The target is a type II toxin-antitoxin system RelE/ParE family toxin from an unclassified Bradyrhizobium.

Target sequence: MGQARSLKLRFTTRAANELESVLDYVASHSPGGARRVHMRIKSVFDVLVYYPKAGAQSTHPRLRRLTINPYPYLIYYEVAADEVVIHSVRHTARNPDEFG

Starting nanobody, numbered sequentially along the chain: QVQLVESGGGLVQAGGSLRLSCAASGRTSWLDAMGWFRQAPGKEREIVGAIDTEDGSTYYADSVRGRVTISRDYAQNTVYLQMNSLKPEDTAVYYCAAYLILLGNRYSDDVSYNYWGQGTQVTVSS

This is the structural model for those sequences.
Amino acid sequence: MGQARSLKLRFTTRAANELESVLDYVASHSPGGARRVHMRIKSVFDVLVYYPKAGAQSTHPRLRRLTINPYPYLIYYEVAADEVVIHSVRHTARNPDEFG
Amino acid sequence: QVQLVESGGGLVQAGGSLRLSCAASGRTSWLDAMGWFRQAPGKEREIVGAIDTEDGSTYYADSVRGRVTISRDYAQNTVYLQMNSLKPEDTAVYYCAAYLILLGNRYSDDVSYNYWGQGTQVTVSS
Repeated sequence: MGQARSLKLRFTTRAANELESVLDYVASHSPGGARRVHMRIKSVFDVLVYYPKAGAQSTHPRLRRLTINPYPYLIYYEVAADEVVIHSVRHTARNPDEFG
Repeated sequence: QVQLVESGGGLVQAGGSLRLSCAASGRTSWLDAMGWFRQAPGKEREIVGAIDTEDGSTYYADSVRGRVTISRDYAQNTVYLQMNSLKPEDTAVYYCAAYLILLGNRYSDDVSYNYWGQGTQVTVSS
């Protein structure tokens, strides 16, 4: 089976800060849990760079969203020409009207 | 936030050696990799090499393979680039960069590095 061409992964400054904050928060309660969340997030991003349309369309016209199951986190991202651009990593209970 | 500060650049004779340092500060706990890029005048920025911050695996560009070594001091959050047998074509500004999320072994994707230093000049005279 041939290898699909992958996109490059890029974070906005906001998304990098949010990812770091999520991991720090989890680590303050469970260092082992933080590593599991980190590994799961990496595996989701690995899927996205090969399958950029895996997430659902959000209410924002250029953003898609994807849940990091089983964890309560959402990724909001954009598919650009050669990149998957991560715009936000946030808790599912957070106010959705910012991105939908 | 992560701040990266390079040091150790300068003027060196061809055939000589130079050791660059990159000190990382701030939220460094979640960095997956750190690496070195260089940019010569009129050329595109290119990877020199990188190190996985968890398992210490290293990557080197073909143009420098066998002449450089990357190492890390965990206690000081510092990454070193030891360069030997320097050539005039190694003249460039050298940048330290850090990956928040490294997918596989994609060390050379410069747009994916989240944090960058200001750069340090290395000049190799003949």

All structures and binding outcomes described here were computed predictions, not measurements.

When I101V was introduced into the binder's CDR3, binding was predicted to stay about the same. Ile101 had rested against the target's Leu9, Phe11, Leu19, Lys42 and Phe45, and valine, one carbon smaller, reached all but Leu19. Nearby, the binder's Leu100 gained a backbone hydrogen bond to target His38, while binder Asp32 and Leu102 lost hydrogen bonds. Gains and losses may have cancelled, and the starting design remained the current lead.

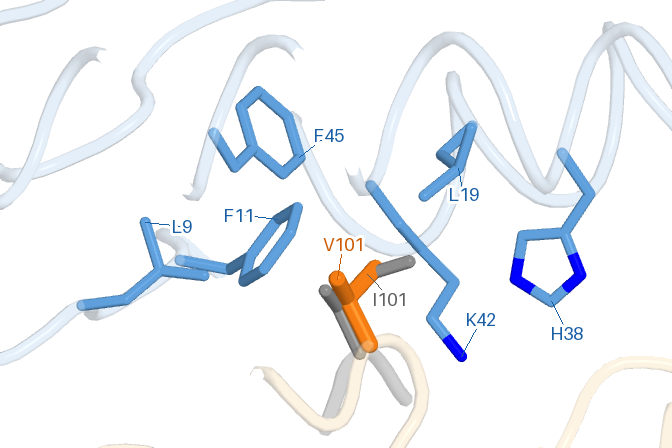
I101V, with the old side chain in gray, the new one in orange, and target Leu9, Phe11, Leu19, His38, Lys42 and Phe45 in blue. In every panel, a dashed line is a polar contact in that particular model; some don't hold up in repeat predictions, and the text doesn't count them.

The complex bearing S29R in CDR1 together with I101V was predicted to be tighter, and this design became the current lead. Val101 sat as before, but binder Leu102 now kept its backbone hydrogen bond to target Lys42. Since I101V alone had been neutral, S29R probably made the difference. Its contacts hardly explained why: Ser29 had no steady partner, and arginine only grazed the target's Ala27 and Pro31.

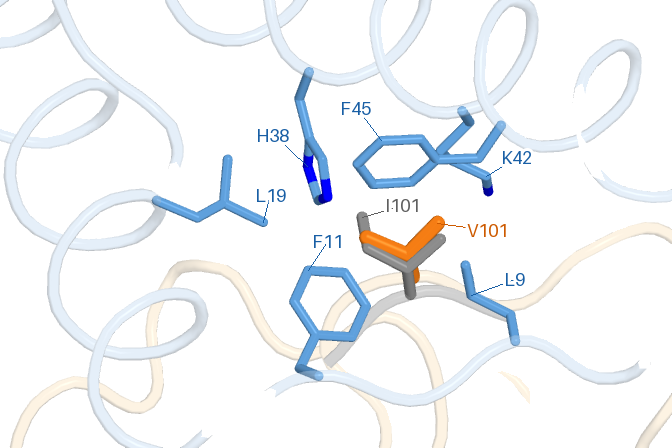
I101V beside target Leu9, Phe11, Leu19, His38, Lys42 and Phe45.

For D109Q and V111Q, both in CDR3, the prediction was a setback. The binder's Asp109 and Val111 had both leaned against Lys8, on a target strand, whereas the glutamines only brushed that area. A lysine offers a positive tip and a long hydrocarbon stem, so an acid and a small hydrophobic residue may have suited it better than neutral amides did. The pair was dropped.

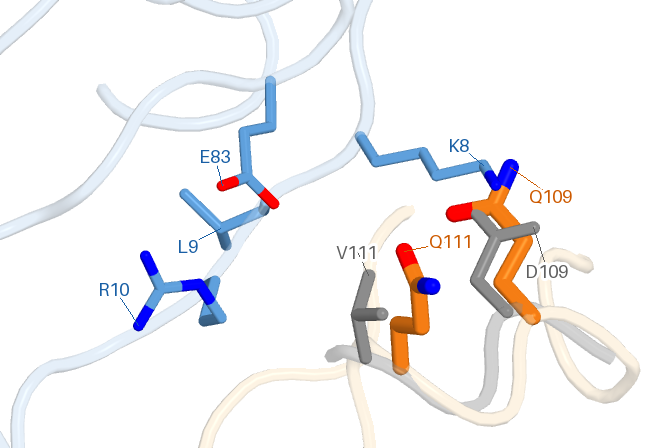
V111Q and D109Q near target Lys8, Leu9, Arg10 and Glu83.

In the next round, the CDR3 edits D109S and Y115W made the binder's predicted binding far worse, and neither was kept. Serine made little contact with target Lys8. Tyr115 had been hydrogen-bonded to Glu20 on a target helix, and tryptophan, lacking the hydroxyl, merely lay against it. The binder's Arg27 and Leu100 also lost hydrogen bonds. Either edit could have been responsible.

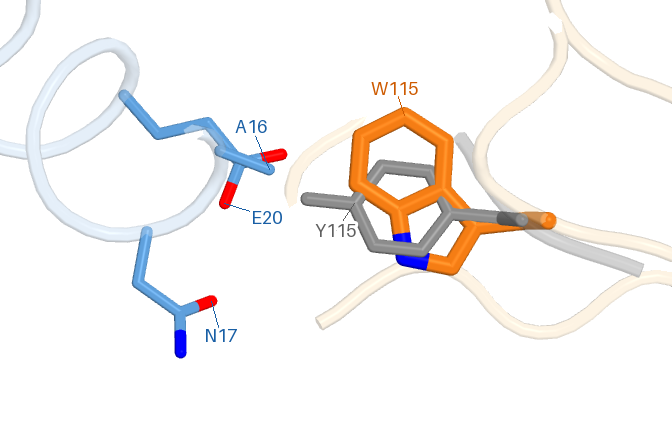
Y115W near target Ala16, Asn17 and Glu20.

With V101F and L103V introduced, binding was expected to stay about the same. Phe101 gave up the target's Leu9 but reached Leu19, Leu23, His38 and Ile41, showing that there was room for a ring between the helices. Val103 kept Phe45 and Asp46 but lost Leu9, Lys42 and Val49. The extra contacts brought no net benefit, and the current lead stood.

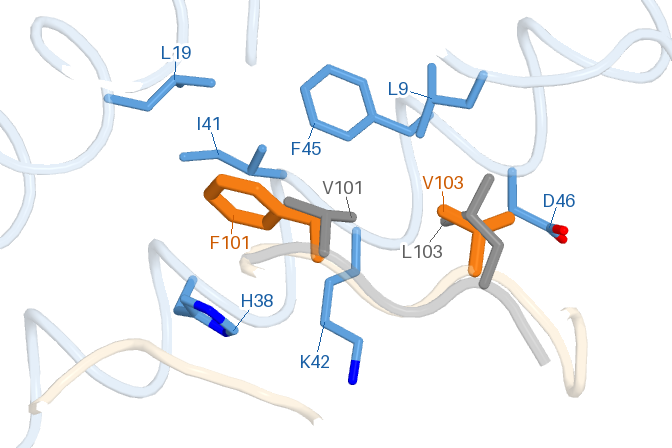
V101F and L103V among target Leu9, Leu19, His38, Ile41, Lys42, Phe45 and Asp46.

The complex carrying S112A in CDR3 was likely looser than with the current lead, according to the prediction. Ser112 had formed a hydrogen bond to the backbone of target Leu9, which alanine, having no hydroxyl, could not reproduce. Binder Val101 also slipped away from Leu9. This single edit suggested that the serine helped fasten CDR3 to the target strand, and the serine stayed.

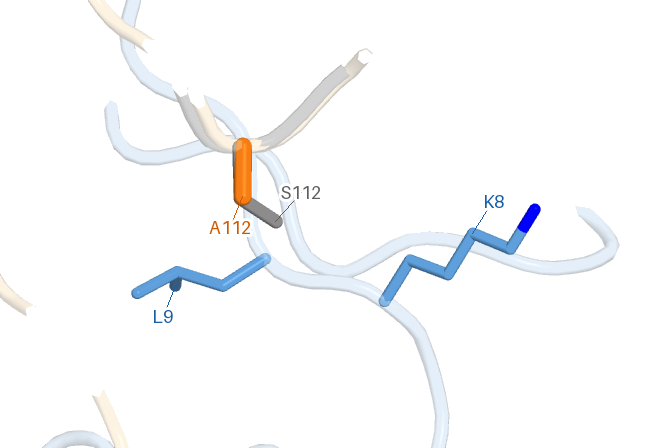
S112A beside target Lys8 and Leu9.

Taken together, R27N, L100I, V111I and S112G were a predicted setback and were discarded. In CDR1, Arg27 had formed salt bridges with the target's Glu20 and Asp24 and hydrogen bonds with Asn17 and Ser21, while asparagine made just a hydrogen bond to Asp24. Ile100 matched the leucine's contacts, and Ile111 added target Glu83. Gly112 lost the bond to the Leu9 backbone, as alanine had, making it a plausible contributor, though the edits could not be separated.

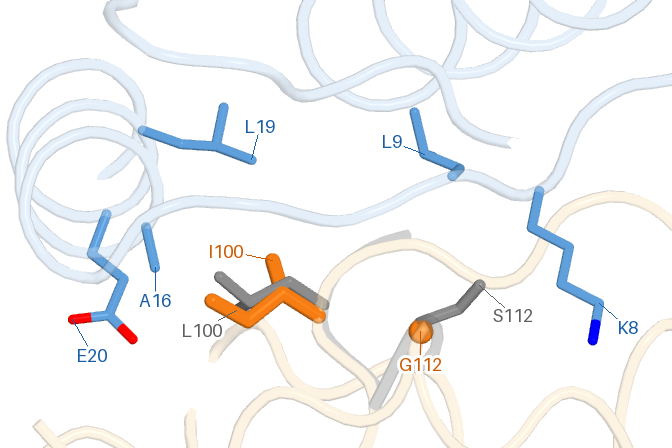
L100I and S112G with target Lys8, Leu9, Ala16, Leu19 and Glu20.

In CDR3, R106Y with S112Q made the binder bind far worse in the model, so the current lead was retained. Arg106 had hydrogen-bonded to Ser6 and the backbone of Leu7 in a target loop, but tyrosine scarcely reached Ser6. Gln112 preserved the bond to the Leu9 backbone. Losing the arginine's long reach and hydrogen-bond donors was a reasonable suspect, although glutamine's extra bulk may also have shifted the loop, since binder Leu100, Val101 and Leu103 all lost contacts.

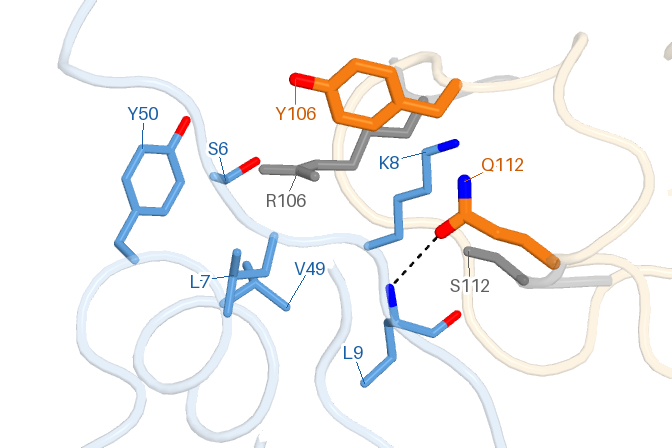
R106Y and S112Q near target Ser6, Leu7, Lys8, Leu9, Val49 and Tyr50.

When R27L, R29W, D109T and Y115L were introduced together, binding was predicted to weaken greatly. The variant could not be placed reliably on the target, so its new contacts were unknown. The edits removed the binder's Arg27 and Tyr115, both polar partners of target Glu20, along with the charges at 29 and 109. Hydrophobic replacements probably suited that acidic helix face poorly. None was carried forward.

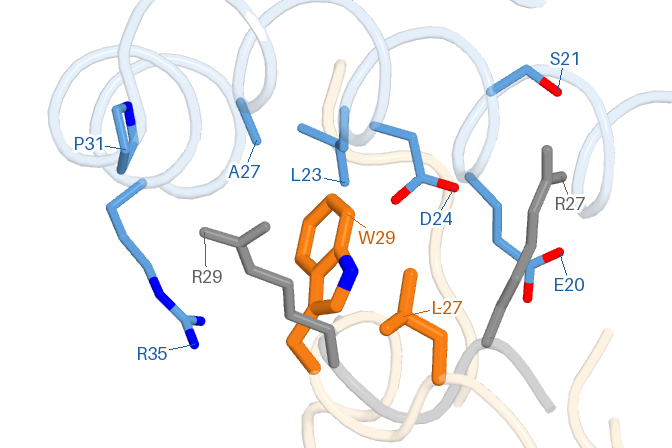
R27L and R29W, laid onto the earlier design's pose, near target Glu20, Ser21, Leu23, Asp24, Ala27, Pro31 and Arg35.

The complex with Y99L, near the start of CDR3, was predicted to be tighter, and this variant became the current lead. Neither tyrosine nor leucine touched the target steadily, and the binder's Leu100 and Leu103 actually lost contact with target Leu19 and Lys42, respectively. The contacts did not explain the gain. An effect on the shape of the loop was one possibility.

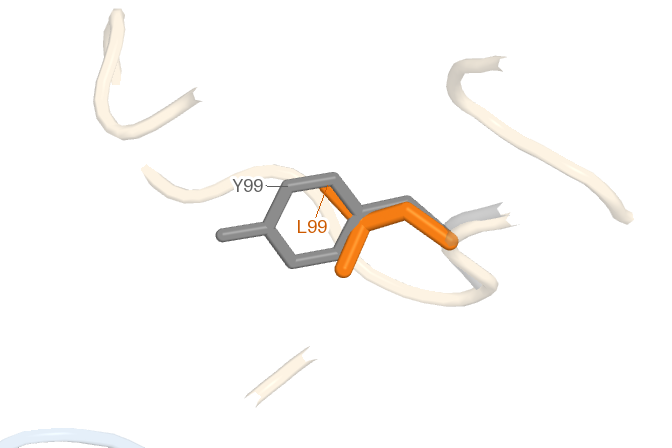
Y99L, with no target residue close enough to be drawn.

For R106L with S112R, the computed result was a setback, and both were rejected. Leu106 had no lasting contact where arginine had bonded to the target's Ser6, Leu7 and Tyr50. Arg112 lay against target Lys8 but lost the bond to the Leu9 backbone, and binder Asp109 and Val111 came away from Lys8. This end of the interface seemed to depend on well-placed polar groups.

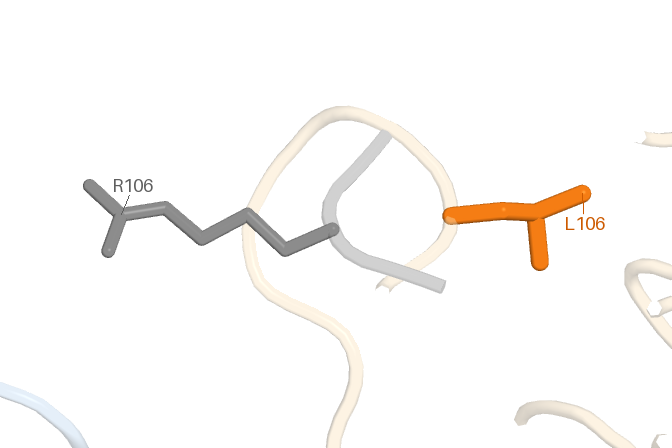
R106L, with the old binder laid onto the new pose and no target residue close enough to be drawn.

T53S, in CDR2, made no real difference to predicted binding. Neither threonine nor serine had a steady target partner, and although binder Leu100 regained target Leu19, removing a methyl group here appeared to matter little. The current lead kept Thr53.

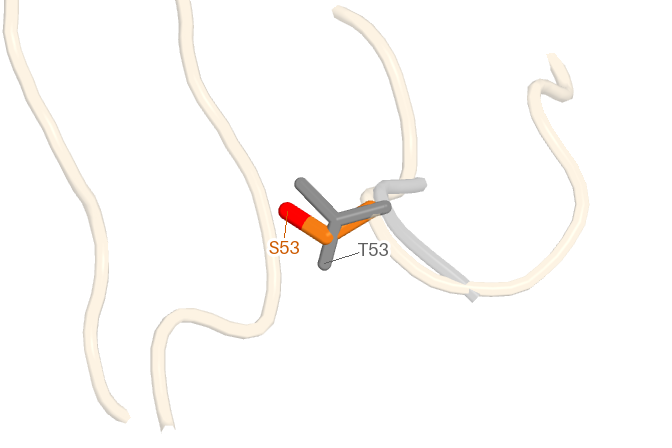
T53S, with no target residue near enough to be shown.

With V101L in the binder, binding was expected to remain about the same, and valine was retained. Leucine exchanged the target's Leu9 for Leu19 while keeping Phe11, Lys42 and Phe45. Isoleucine, valine and leucine had now performed alike, suggesting that this largely hydrophobic pocket was not particular about branching.

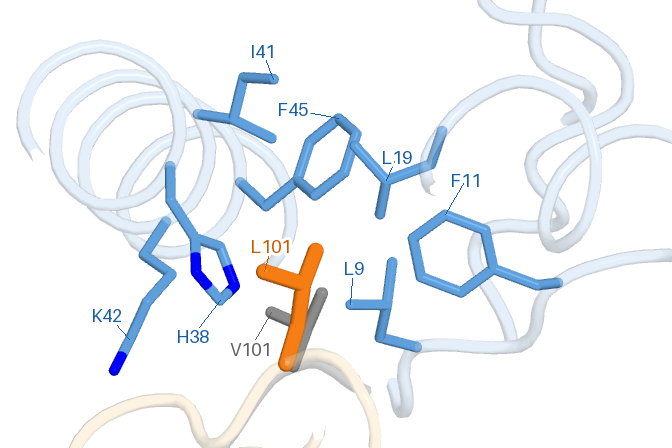
V101L among target Leu9, Phe11, Leu19, His38, Ile41, Lys42 and Phe45.

The complex bearing W30S and V101Y was modelled as looser than with the current lead, which stayed in place. In CDR1, Trp30 had covered the target's Leu23, Ala27 and Ala34 and hydrogen-bonded to Asp24, whereas serine only skimmed the surface. Tyr101 took up much of the space Phe101 had occupied. Because a ring had been tolerated there, losing the broad tryptophan was the likelier cause, although placing a hydroxyl in the pocket may also have had a cost.

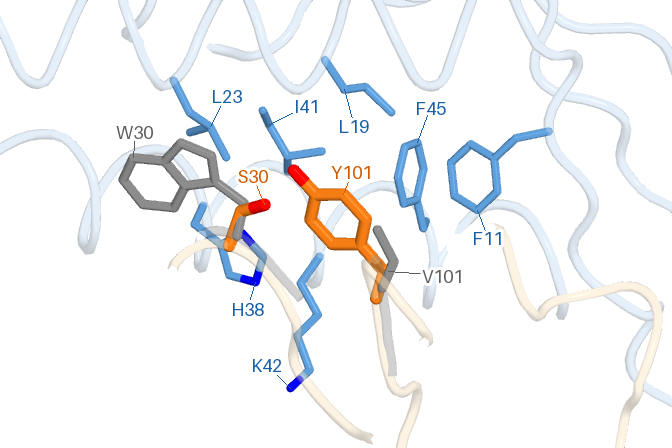
V101Y and W30S with target Phe11, Leu19, Leu23, His38, Ile41, Lys42 and Phe45.

The combination of R27N, L31V and D32Y in CDR1 with D52N in CDR2 was a predicted improvement and became the current lead. Asn27 again replaced the arginine's network with a hydrogen bond to target Asp24. Tyr32 traded a salt bridge with target Lys42 for contact with Met39, whose flexible, nonpolar side chain suits an aromatic ring. Binder positions 31 and 52 had no steady target contact before or after. Elsewhere, binder Trp30 reached target Glu20, and Leu102 recovered its backbone bond to Lys42. No single edit could be credited, but the lost salt bridges were evidently dispensable in this setting.

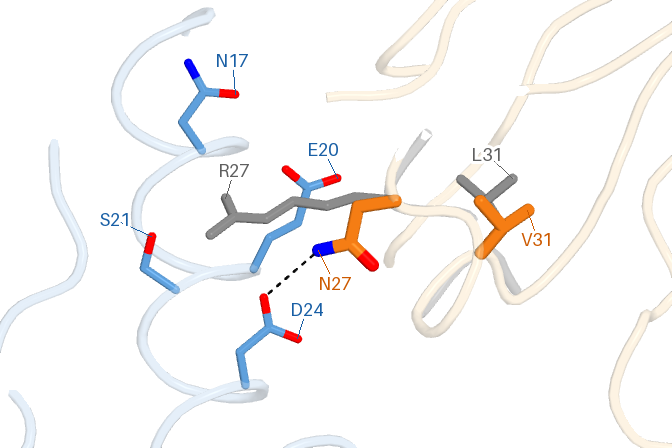
R27N and L31V, with target Asn17, Glu20, Ser21 and Asp24.

L102I with Y115H made the binder's predicted binding worse, and the pair was set aside. Ile102 kept the backbone hydrogen bond to target Lys42. Tyr115 had by now been bonding to both Asn17 and Glu20 on the target and lying against Glu20, while the shorter histidine held only the Glu20 bond. Binder Gln1, Trp30 and Tyr32 also lost contacts. Reduced reach at 115 offered a possible explanation, without clearing L102I.

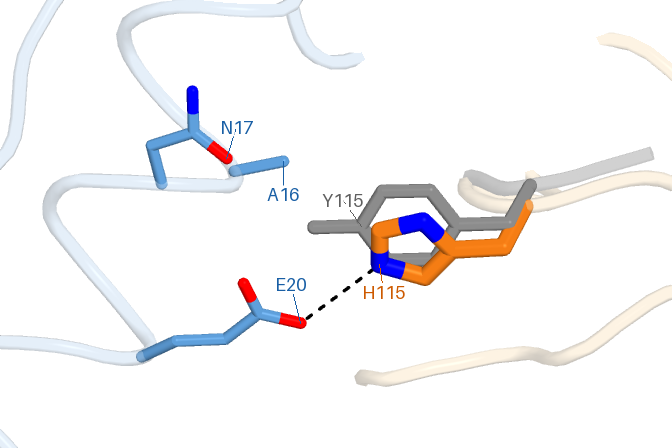
Y115H near target Ala16, Asn17 and Glu20.

When L102D, G104D, R106K and V111R were introduced into CDR3, binding was predicted to weaken sharply, and all were dropped. Asp102 and Asp104 lost the backbone hydrogen bonds to the target's Lys42 and Asp46, and Asp104 put a negative charge beside Asp46. Lys106 held target Ser6 but not the Leu7 backbone. Arg111 formed salt bridges with target Asp82 and Glu83, yet sat close to the positive Lys8. Repulsion and lost hydrogen bonds probably outweighed the new attractions.

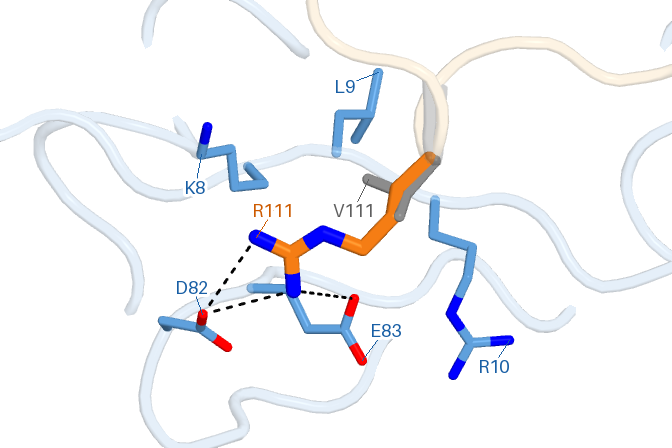
V111R among target Lys8, Leu9, Arg10, Asp82 and Glu83.

The complex with L103F was predicted to be looser, so leucine stayed. Phenylalanine touched the same target residues, Leu9, Phe45, Asp46 and Val49, but neighbouring binder Leu102 lost its backbone bond to target Lys42, and binder Trp30 lost touch with Glu20. The bulkier ring may have nudged the loop out of position.

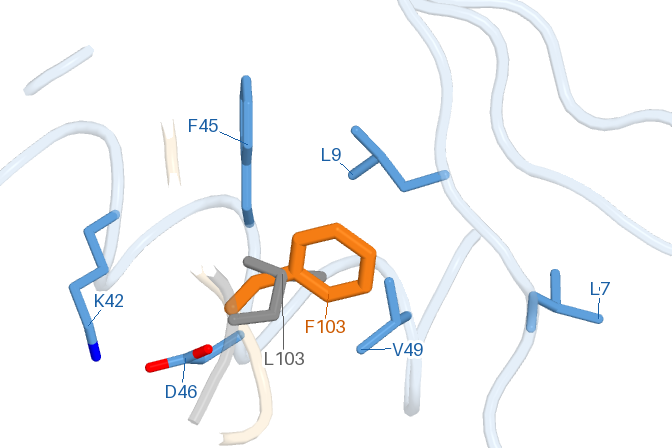
L103F near target Leu7, Leu9, Lys42, Phe45, Asp46 and Val49.

For L103V alone, the prediction was a neutral change, and the current lead was kept. Valine still met the target's Leu9, Phe45 and Val49, giving up only Asp46. Together with the phenylalanine result, this suggested that the site accepted a smaller hydrophobic residue more readily than a larger one.

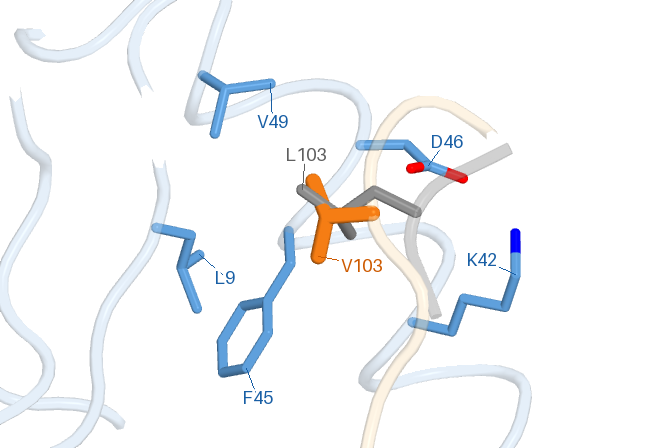
L103V beside target Leu9, Lys42, Phe45, Asp46 and Val49.

The best design overall carried R27N, S29R, L31V, D32Y, D52N, Y99L and I101V. It was predicted to bind far better than the starting nanobody, with a confidently modelled interface.

Final sequence: QVQLVESGGGLVQAGGSLRLSCAASGNTRWVYAMGWFRQAPGKEREIVGAINTEDGSTYYADSVRGRVTISRDYAQNTVYLQMNSLKPEDTAVYYCAALLVLLGNRYSDDVSYNYWGQGTQVTVSS

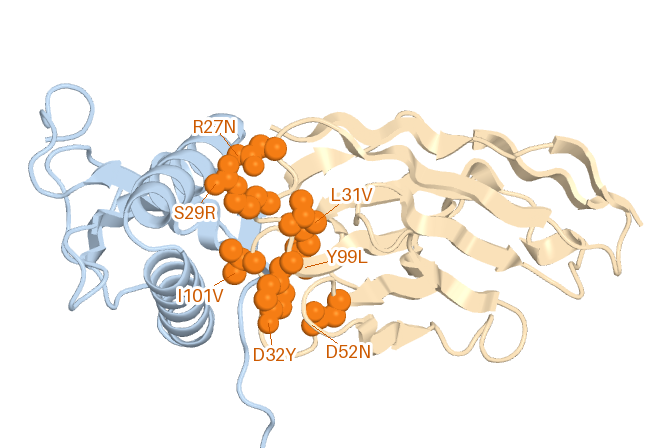
The whole final complex, with the target in pale blue, the binder in pale orange and the side chains that differ from the start as orange spheres.

Against this target, the predictions favored a hydrophobic stretch of CDR3 held in place by hydrogen bonds. Binder Leu100 lay against the target's Ala16, Leu19 and Glu20. Position 101 accepted valine, isoleucine or leucine against target Phe11 and Phe45, while 103 took leucine or valine near Leu9 and Val49. The backbone at binder positions 100, 102 and 104 bonded to target His38, Lys42 and Asp46.

Around that core, the favored binder residues were Ser112 for the target's Leu9 backbone, Arg106 for Ser6 and Leu7, Asp109 and Val111 beside Lys8, and Tyr115 for Asn17 and Glu20. In CDR1, the best design used a broad Trp30 across the target helices, Asn27 at Asp24 and Tyr32 at Met39. Apart from Ser112, these were tested only in combined edits, so their individual importance was less certain. Binder Leu99 and probably Arg29 helped despite making little or no contact.

The predictions argued against phenylalanine at binder position 103 and against removing the hydrogen bond at 112. More tentatively, they disfavored shrinking Trp30, replacing Arg106 or Tyr115, and placing like charges beside the target's Asp46 or Lys8.